Designing a binder for a basic patch on a Hymenobacter DUF4276 protein

One glutamate stands alone among the charged side chains of this site: the rest are lysines and arginines, interrupted by a few nonpolar side chains. The target is a DUF4276 family protein from Hymenobacter, and the binder is an 86-residue minibinder. Every structure here, and every rise, fall or lack of change in affinity, was computed, not measured.

Target sequence: MAKQKRVFSIGLIGENPNDSNALVALLKQRYEGRFAFTYLGKHRTGDQLSNPKMLRVLQTEFAAKQPALVIYIRDLDALASSTTKWQQRQAEFAKIKQIVGEEALFLLHVYQFEALILADIDAFNRQYRVSYSVKGDPTMVEKPKQKLMSATDKPKAARQYHENDSAEIAAKLDYAKLVKNCGYFRDFDAAFAAKLPKQ

Starting binder sequence: SLFEELDDAFYEFVISDDEEAREYAREAFRLIRELRDRGEIEIPDSLEEFLEVDNPDDAADLSDELFDALLDLFLQNIMGYLRPIQ

Structure prediction before any mutation:
């Protein structure tokens, strides 16, 4: 009888539950360690981080829950060449680090979370019964969420893609393809692995 | 549940401006009184003074104190209902 006593606590701060739940599905798929995930900040990000009351709520939740690692999750909503959007997202993460310290990672999806779906489009096509094509780098595709919704708005599709599907589809993606095809996710994965306990 | 409704009202109070914040504060007071009447929460001393306010509009003049009192309530009673994602 085998037992796992090691629980690694992870706090998630995201714009909505969909992106957080999708990351949980991906990490549970890839890593066999025991994780305890919790939401922080009631899924408030972006300009809400300018509200002192919201920062105090985050600080209080962090102190009470004491996660070993905090992951801040955002969509860039732009191509990587957008300096303005990039700087705004980095400033948000800097505020998070001021609250939670150095045991923090930033998962910044380029263009959006759906870039990861494009990285393993065959899994998406099987699940939705469509034949969407991806040419080249998934992170160079603009507005991939809208494109996947449109590609599945067809009578013969199994269903239409909605962002609420993100955790379900994430659980079925080939993680190795995400690392191979999405440089930002490869960098995140390496940083996440470096934060795990060495055992 | 009433705890989930209170948690939502608290966060909307934090992020809302002016009149909308007052509306969420009133909703939070209603939920707190109901939970107390059911014996499901203990009221921190800092919040009991706000619960005895005869004119709810005076709560808007004490927004920072109300925030502190609601945060104390969340730490003592409501945070236990926020479950980790498994």
């Amino acid at each position: 009888m085998a037992k796992q006593k090691r629980v690694f606590s992870i706090g998630l701060i995201g714009e909505n539950p969909n992106d957080s739940n999708a990351l949980v599905a991906l990490l549970k798929q890839r890593y066999e360690g025991r994780f305890a995930f919790t939401y922080l900040g009631k899924h408030r990000t972006g300009d809400q981080l300018s509200n002192p009351k919201m920062l105090r709520v985050l600080q209080t939740e962090f102190a009470a829950k004491q996660p070993a690692l905090v992951i801040y999750i955002r969509d860039l909503d732009a191509l990587a060449s957008s300096t303005t959007k990039w700087q705004q997202r980095q400033a948000e993460f800097a505020k998070i680090k001021q609250i939670v310290g150095e045991e923090a990672l930033f998962l910044l999806h380029v263009y959006q979370f759906e870039a990861l779906i494009l990285a393993d489009i065959d899994a998406f096509n099987r699940q939705y019964r469509v034949s969407y094509s991806v040419k080249g780098d998934p992170t160079m595709v603009e507005k991939p969420k809208q494109k996947l919704m449109s590609a599945t708005d067809k009578p013969k599709a199994a269903r239409q893609y909605h962002e609420n599907d993100s955790a379900e589809i994430a659980a079925k993606l080939d993680y190795a393809k995400l690392v191979k095809n999405c440089g930002y996710f490869r960098d995140f994965d390496a940083a996440f692995a470096a934060k795990l306990p060495k055992q | 549940s009433l705890f989930e409704e209170l948690d939502d009202a608290f966060y909307e109070f934090v992020i809302s401006d002016d009149e909308e914040a007052r509306e969420y504060a009133r909703e939070a007071f209603r939920l707190i009184r109901e939970l107390r009447d059911r014996g499901e929460i203990e009221i921190p001393d800092s919040l009991e003074e706000f619960l005895e306010v005869d004119n709810p509009d005076d709560a808007a003049d004490l927004s920072d104190e109300l925030f502190d009192a609601l945060l104390d309530l969340f730490l003592q009673n409501i945070m236990g209902y926020l479950r980790p994602i498994q």

The lone glutamate is the target's E61. Around it lie the basic residues K42, R44, K53, R56 and K65, with M54 and V57 offering nonpolar surface and F37 and T38 on a neighboring strand. The starting design had no confidently predicted pose here, so its contacts could not be read. Each variant below was compared with the working design, the best found up to that point.

The first variant carried Y11V in the binder's helix 1 and D64V in its helix 4. Predicted affinity decreased, and neither edit was kept. No reliable pose existed before or after. D64V removed a negative charge, a plausible loss near so basic a surface, but the pair cannot be separated.

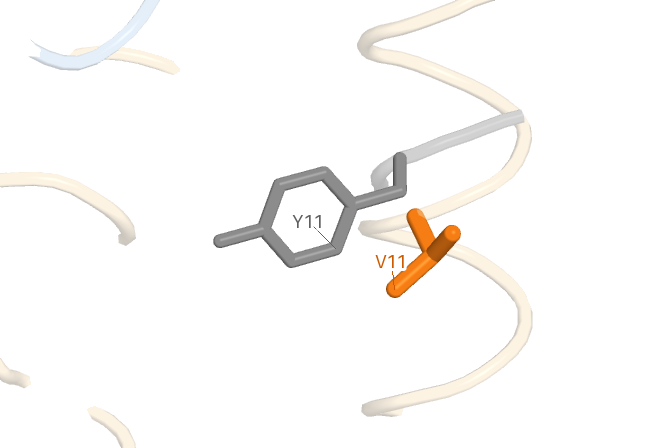
Y11V, with the old side chain in gray and the new one in orange; target residues would be blue, but none is close enough to be drawn. Here and below, any dashes link polar atoms that lie close in one sampled model; the text goes by what most predictions agree on, which may be fewer bonds.

Next came V14I in helix 1 and I85L in the loop near the binder's C-terminus. The variant scored about level with the working design, which stayed as it was. Both edits swapped one nonpolar side chain for another of similar character, which may be why little changed; the contacts could not be modelled confidently.

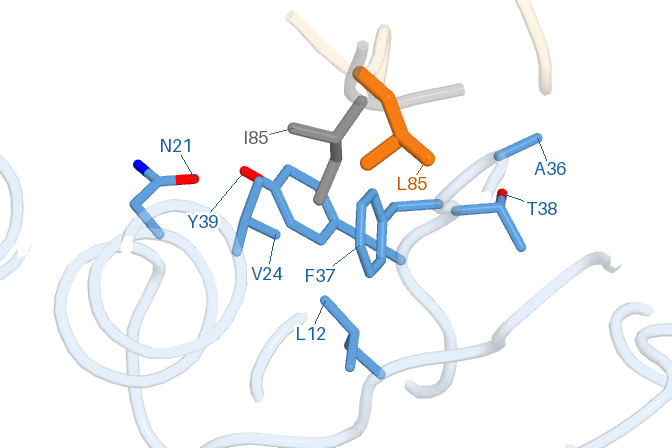
I85L, shown with target residues including F37, T38 and Y39.

E12R in helix 1 was then paired with L71Q in helix 4. This variant was predicted to weaken binding and was set aside. Without a trustworthy pose, the reason stays open, though E12R put a positive charge on a binder facing a largely positive site.

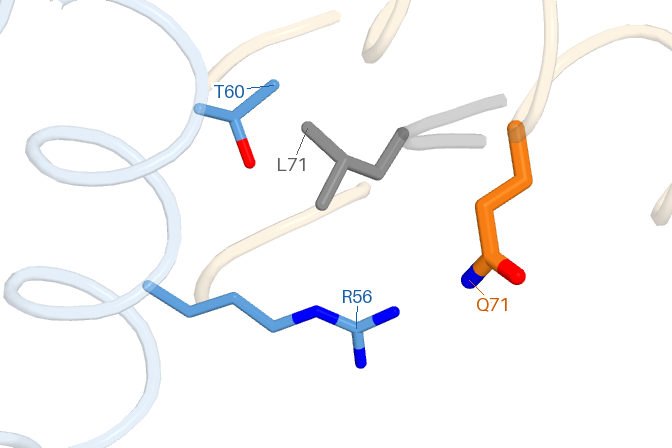
L71Q, shown with target residues R56 and T60.

Another variant joined F10N in helix 1 to S63G in the loop before helix 4. It scored below the working design, so F10 and S63 remained. F10N replaced a large aromatic ring with a small polar group, probably a poor trade if that position meets nonpolar surface, but no confident contacts were available to test the idea.

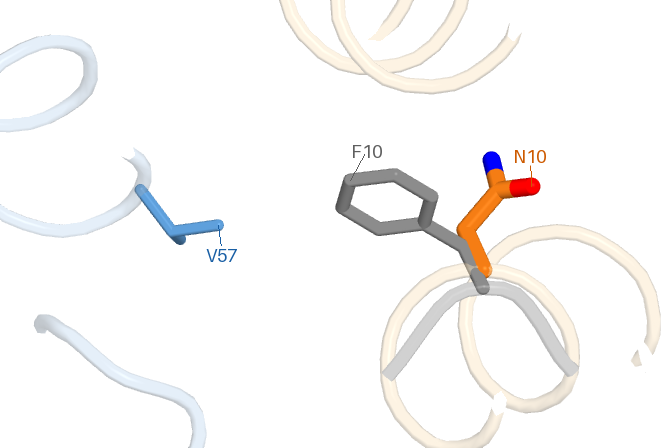
F10N, shown with the target's V57.

At the same helix 1 position, F10W was tried with P84G in the C-terminal loop. Together they were predicted to be tolerated, with no clear gain, and were not carried forward. W10 now packed against the target's V57, while G84 made only marginal contact with A64. Both F and W are aromatic and largely nonpolar, which may explain the even result.

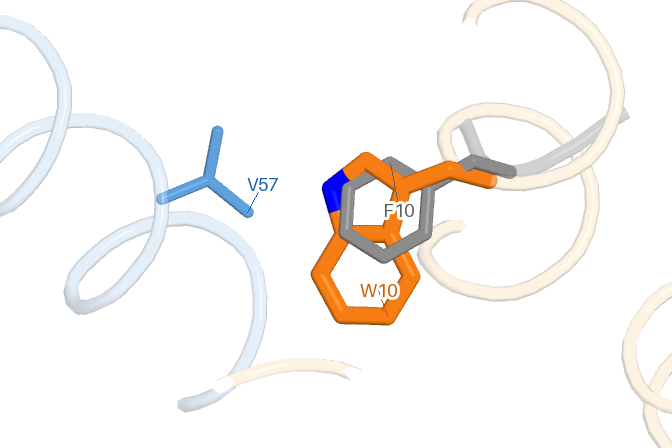
F10W, shown with the target's V57.

Y11V returned, this time with P84K in the C-terminal loop. Predicted affinity increased, and both edits entered the working design. V11 lay against the target's K42, R44 and M54, whereas K84 had no lasting contact. Y11's earlier contacts were unknown, so the contacts do not show which edit helped.

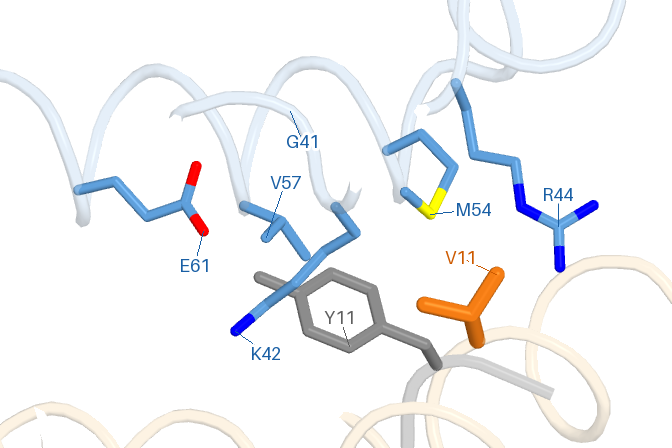
Y11V, shown with target residues including K42, R44 and M54.

Four edits followed: E42T in a loop, F74Y and G80D in helix 4, and K84P, which restored the original proline. The variant scored above the working design, and all four were kept. Y74 gained a hydrogen bond to the target's K42 and packed on it, where F74 had made no lasting contact. T42 and D80 touched nothing consistently, and P84 only grazed F37. Elsewhere, I15 reached Q48, M79 reached K65 and I85 reached T38, while D64 lost its salt bridge with K53. Y74's added polar group plausibly helped, but the gain belongs to the set.

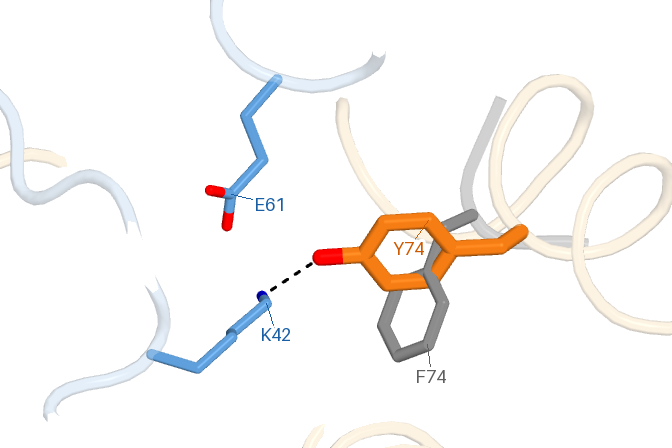
F74Y, shown with target residues K42 and E61.

The next variant combined D7L and V11Y in helix 1 with F67Y and Y74E in helix 4. It was predicted to be severely damaging, and the working design was unchanged. Before the edits, D7 formed a salt bridge with K42, V11 and Y74 also met K42, and F67 packed on K53, R56 and V57. The variant had no confident pose. Losing D7's negative charge opposite a lysine is one likely cost among four edits.

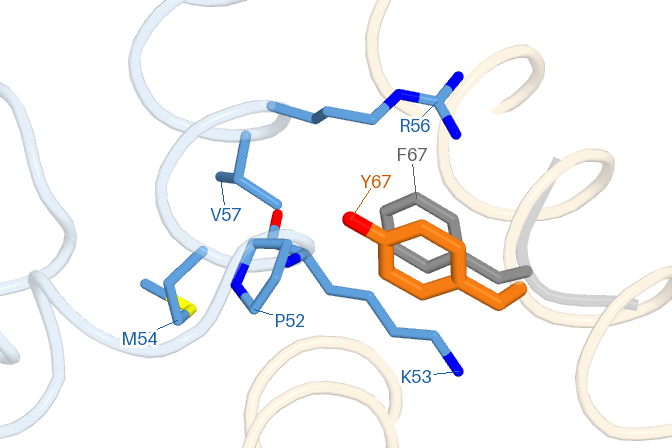
F67Y, shown with target residues including K53, R56 and V57.

V11I in helix 1 and D68M in helix 4 were tried together. Predicted affinity decreased sharply, and neither was adopted. V11 had packed on K42, and D68 had held a salt bridge with R56; afterward no pose was reliable. D68M replaced a charged partner for arginine with a neutral side chain, a likely contributor, though V11I was never tested alone.

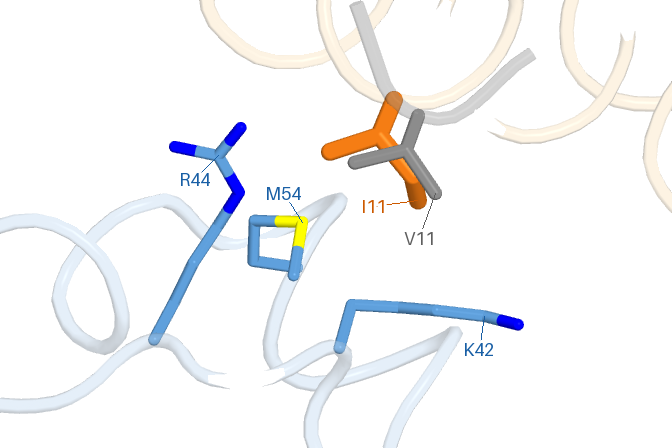
V11I, shown with target residues K42, R44 and M54.

I15W in helix 1 came with F67Y in helix 4. The pair was predicted to weaken binding greatly and was dropped. I15 had packed on Q48 and M54, and F67 on K53, R56 and V57, but the variant's own contacts could not be read. W15 is much bulkier than I15 and may not have fitted, while F67Y put a polar hydroxyl on a ring that had met V57.

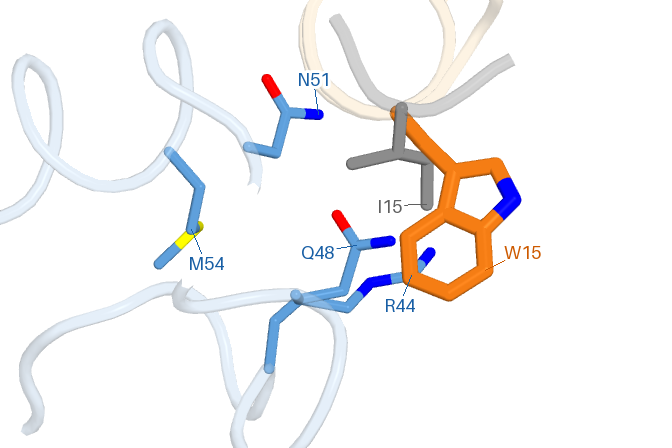
I15W, shown with target residues including Q48, N51 and M54.

A gentler change at the same helix 1 position, I15V, was joined by L75V in helix 4. Scores were about even, so the working design kept I15 and L75. Both valines were smaller, and their contacts thinned: V15 only brushed Q48, N51 and M54, and V75 only brushed T60. D64 regained a salt bridge with K53, which may have offset that loss.

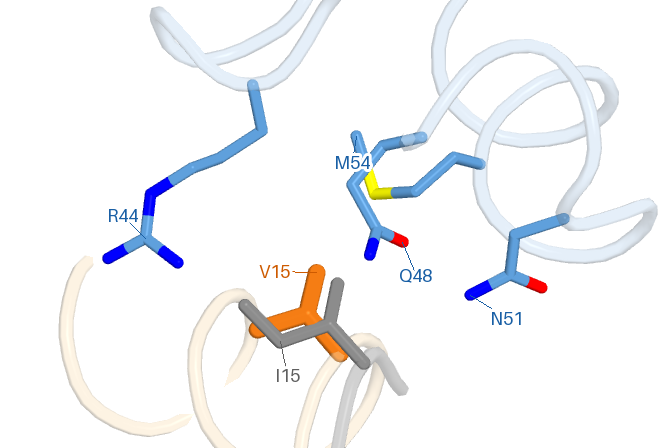
I15V, shown with target residues including Q48, N51 and M54.

L73F and L75E, both in helix 4, formed the next variant. It scored below the working design and went no further. Position 73 had no lasting target contact either way, and E75 still packed on T60 as L75 had. The listed contacts therefore do not explain the drop.

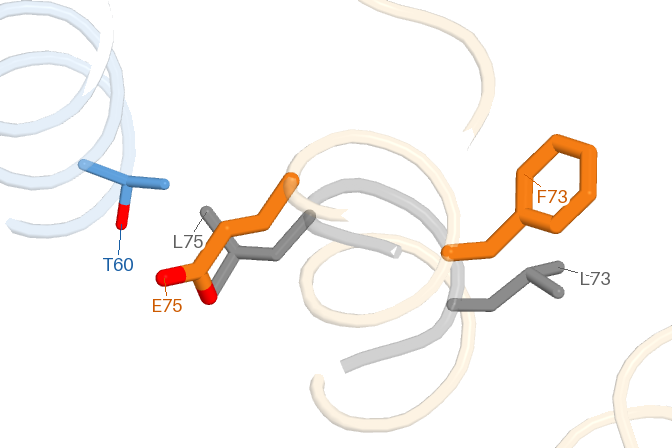
L75E and L73F, shown with the target's T60.

Then F10I in helix 1 was paired with F67R in helix 4. The variant was predicted to be badly damaging, and both phenylalanines stayed. F10 had packed on V57, and F67 on K53, R56 and V57; the new pose was not dependable. F67R set a positive charge where K53 and R56 already supply two, so repulsion is a reasonable suspicion.

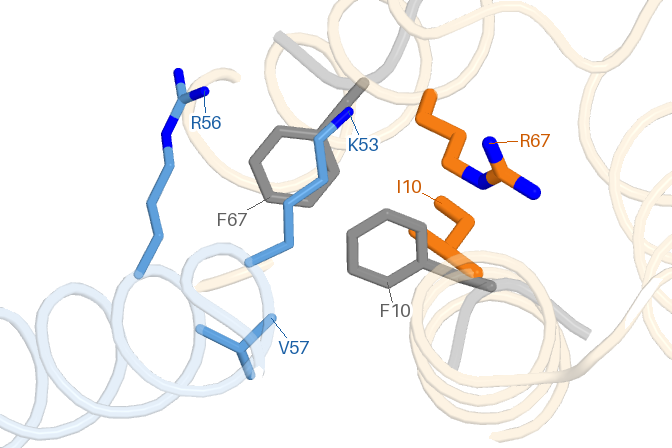
F67R and F10I, shown with target residues K53, R56 and V57.

F10L and I15V in helix 1 were combined with L71F and L75V in helix 4. Predicted affinity decreased, and none of the four was retained. L10 lost F10's contact with V57, and F67 no longer packed there either. F71 spread from T60 onto R56 and V57, yet that did not rescue the variant. The lost aromatic ring at position 10 may have mattered, but the edits were not separated.

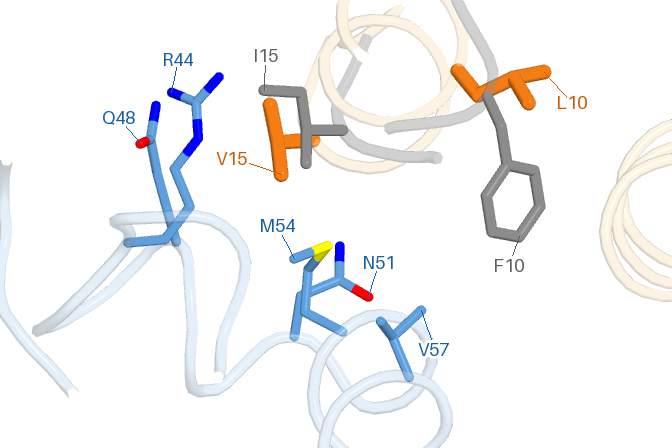
I15V and F10L, shown with target residues including Q48, M54 and V57.

V11F in helix 1 arrived with A60V in a loop. This variant was predicted to be advantageous, and both edits joined the working design. V11 had packed on K42; F11 covered G41, K42, M54 and V57, plausibly because its larger nonpolar side chain offered more surface. V60 had no lasting target contact. D8 gained a salt bridge with K42, while Y74 moved from K42 to pack on E61.

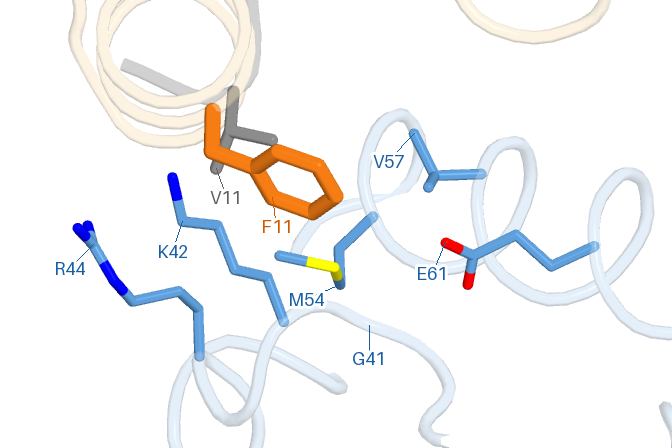
V11F, shown with target residues including G41, K42, M54 and V57.

I15V came back, now with L75D in helix 4. The pair was predicted to strengthen binding, and both edits were kept. V15 still packed on Q48 and D75 on T60, as their predecessors had, while I85 gained packing on T38 and K65. D75's extra negative charge may suit this basic site in general, but L75E had not brought a gain, so the cause is uncertain.

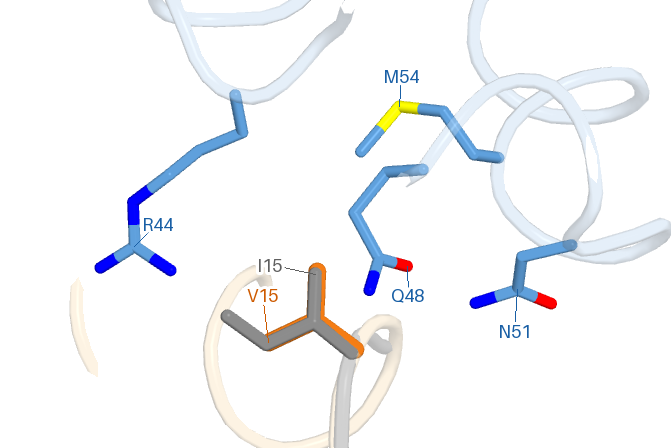
I15V, shown with target residues including Q48, N51 and M54.

F10W and F67W put a tryptophan in helix 1 and another in helix 4. The variant scored far below the working design, which kept both phenylalanines. F10 had packed on V57, and F67 on K53, R56 and V57; the replacement pose was unreliable. Since F10W had been tolerated earlier, beside a different edit and in a different design, the larger ring at 67 is a suspect, not a proven cause.

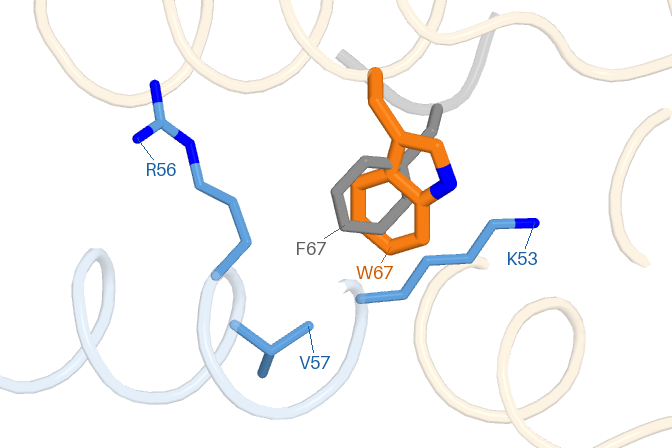
F67W, shown with target residues K53, R56 and V57.

The best design overall was therefore the one carrying I15V and L75D. Relative to the start, it holds Y11F, I15V, E42T, A60V, F74Y, L75D and G80D, and its predicted affinity is far better.

Final binder sequence: SLFEELDDAFFEFVVSDDEEAREYAREAFRLIRELRDRGEITIPDSLEEFLEVDNPDDAVDLSDELFDALLDLYDQNIMDYLRPIQ

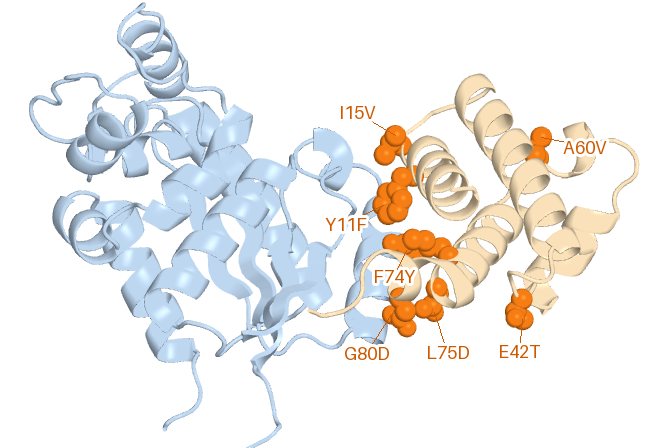
The whole final complex, with the target in pale blue, the binder in pale orange, and side chains that differ from the start as orange spheres.

What does this target want from a binder? The predictions favor a nonpolar core ringed by acids. In helix 1, F10 and F11 cover V57, with F11 also reaching M54, and V14 and V15 pack beside them. In helix 4, F67 and L71 meet the R56 and V57 surface. Position 67 looks least forgiving: tyrosine, arginine and tryptophan all appeared in sharply worse variants, though always with other edits. At 10, an aromatic side chain looks safest; at 15, valine was usually tolerated, while tryptophan came with a steep predicted loss.

Around that core, the predictions favor negative charge facing the target's lysines and arginines: D7 and D8 toward K42, E12 toward R44, D68 toward R56 and D80 toward K65. Y74 suits E61, to which it forms a hydrogen bond in the final model. Position 75 accepts aspartate beside T60, but glutamate there came with a decline. Near the C-terminus, I85 packs on T38 and K65, while the backbones of R83 and Q86 add hydrogen bonds to K65 and F37.

The patterns to avoid are positive charge at 12 or 67, loss of the acids at 7 or 68, and polar replacements at 10 or 71. Each appeared in a variant with lower predicted affinity, but always alongside another edit, so these are strong hints, not isolated effects.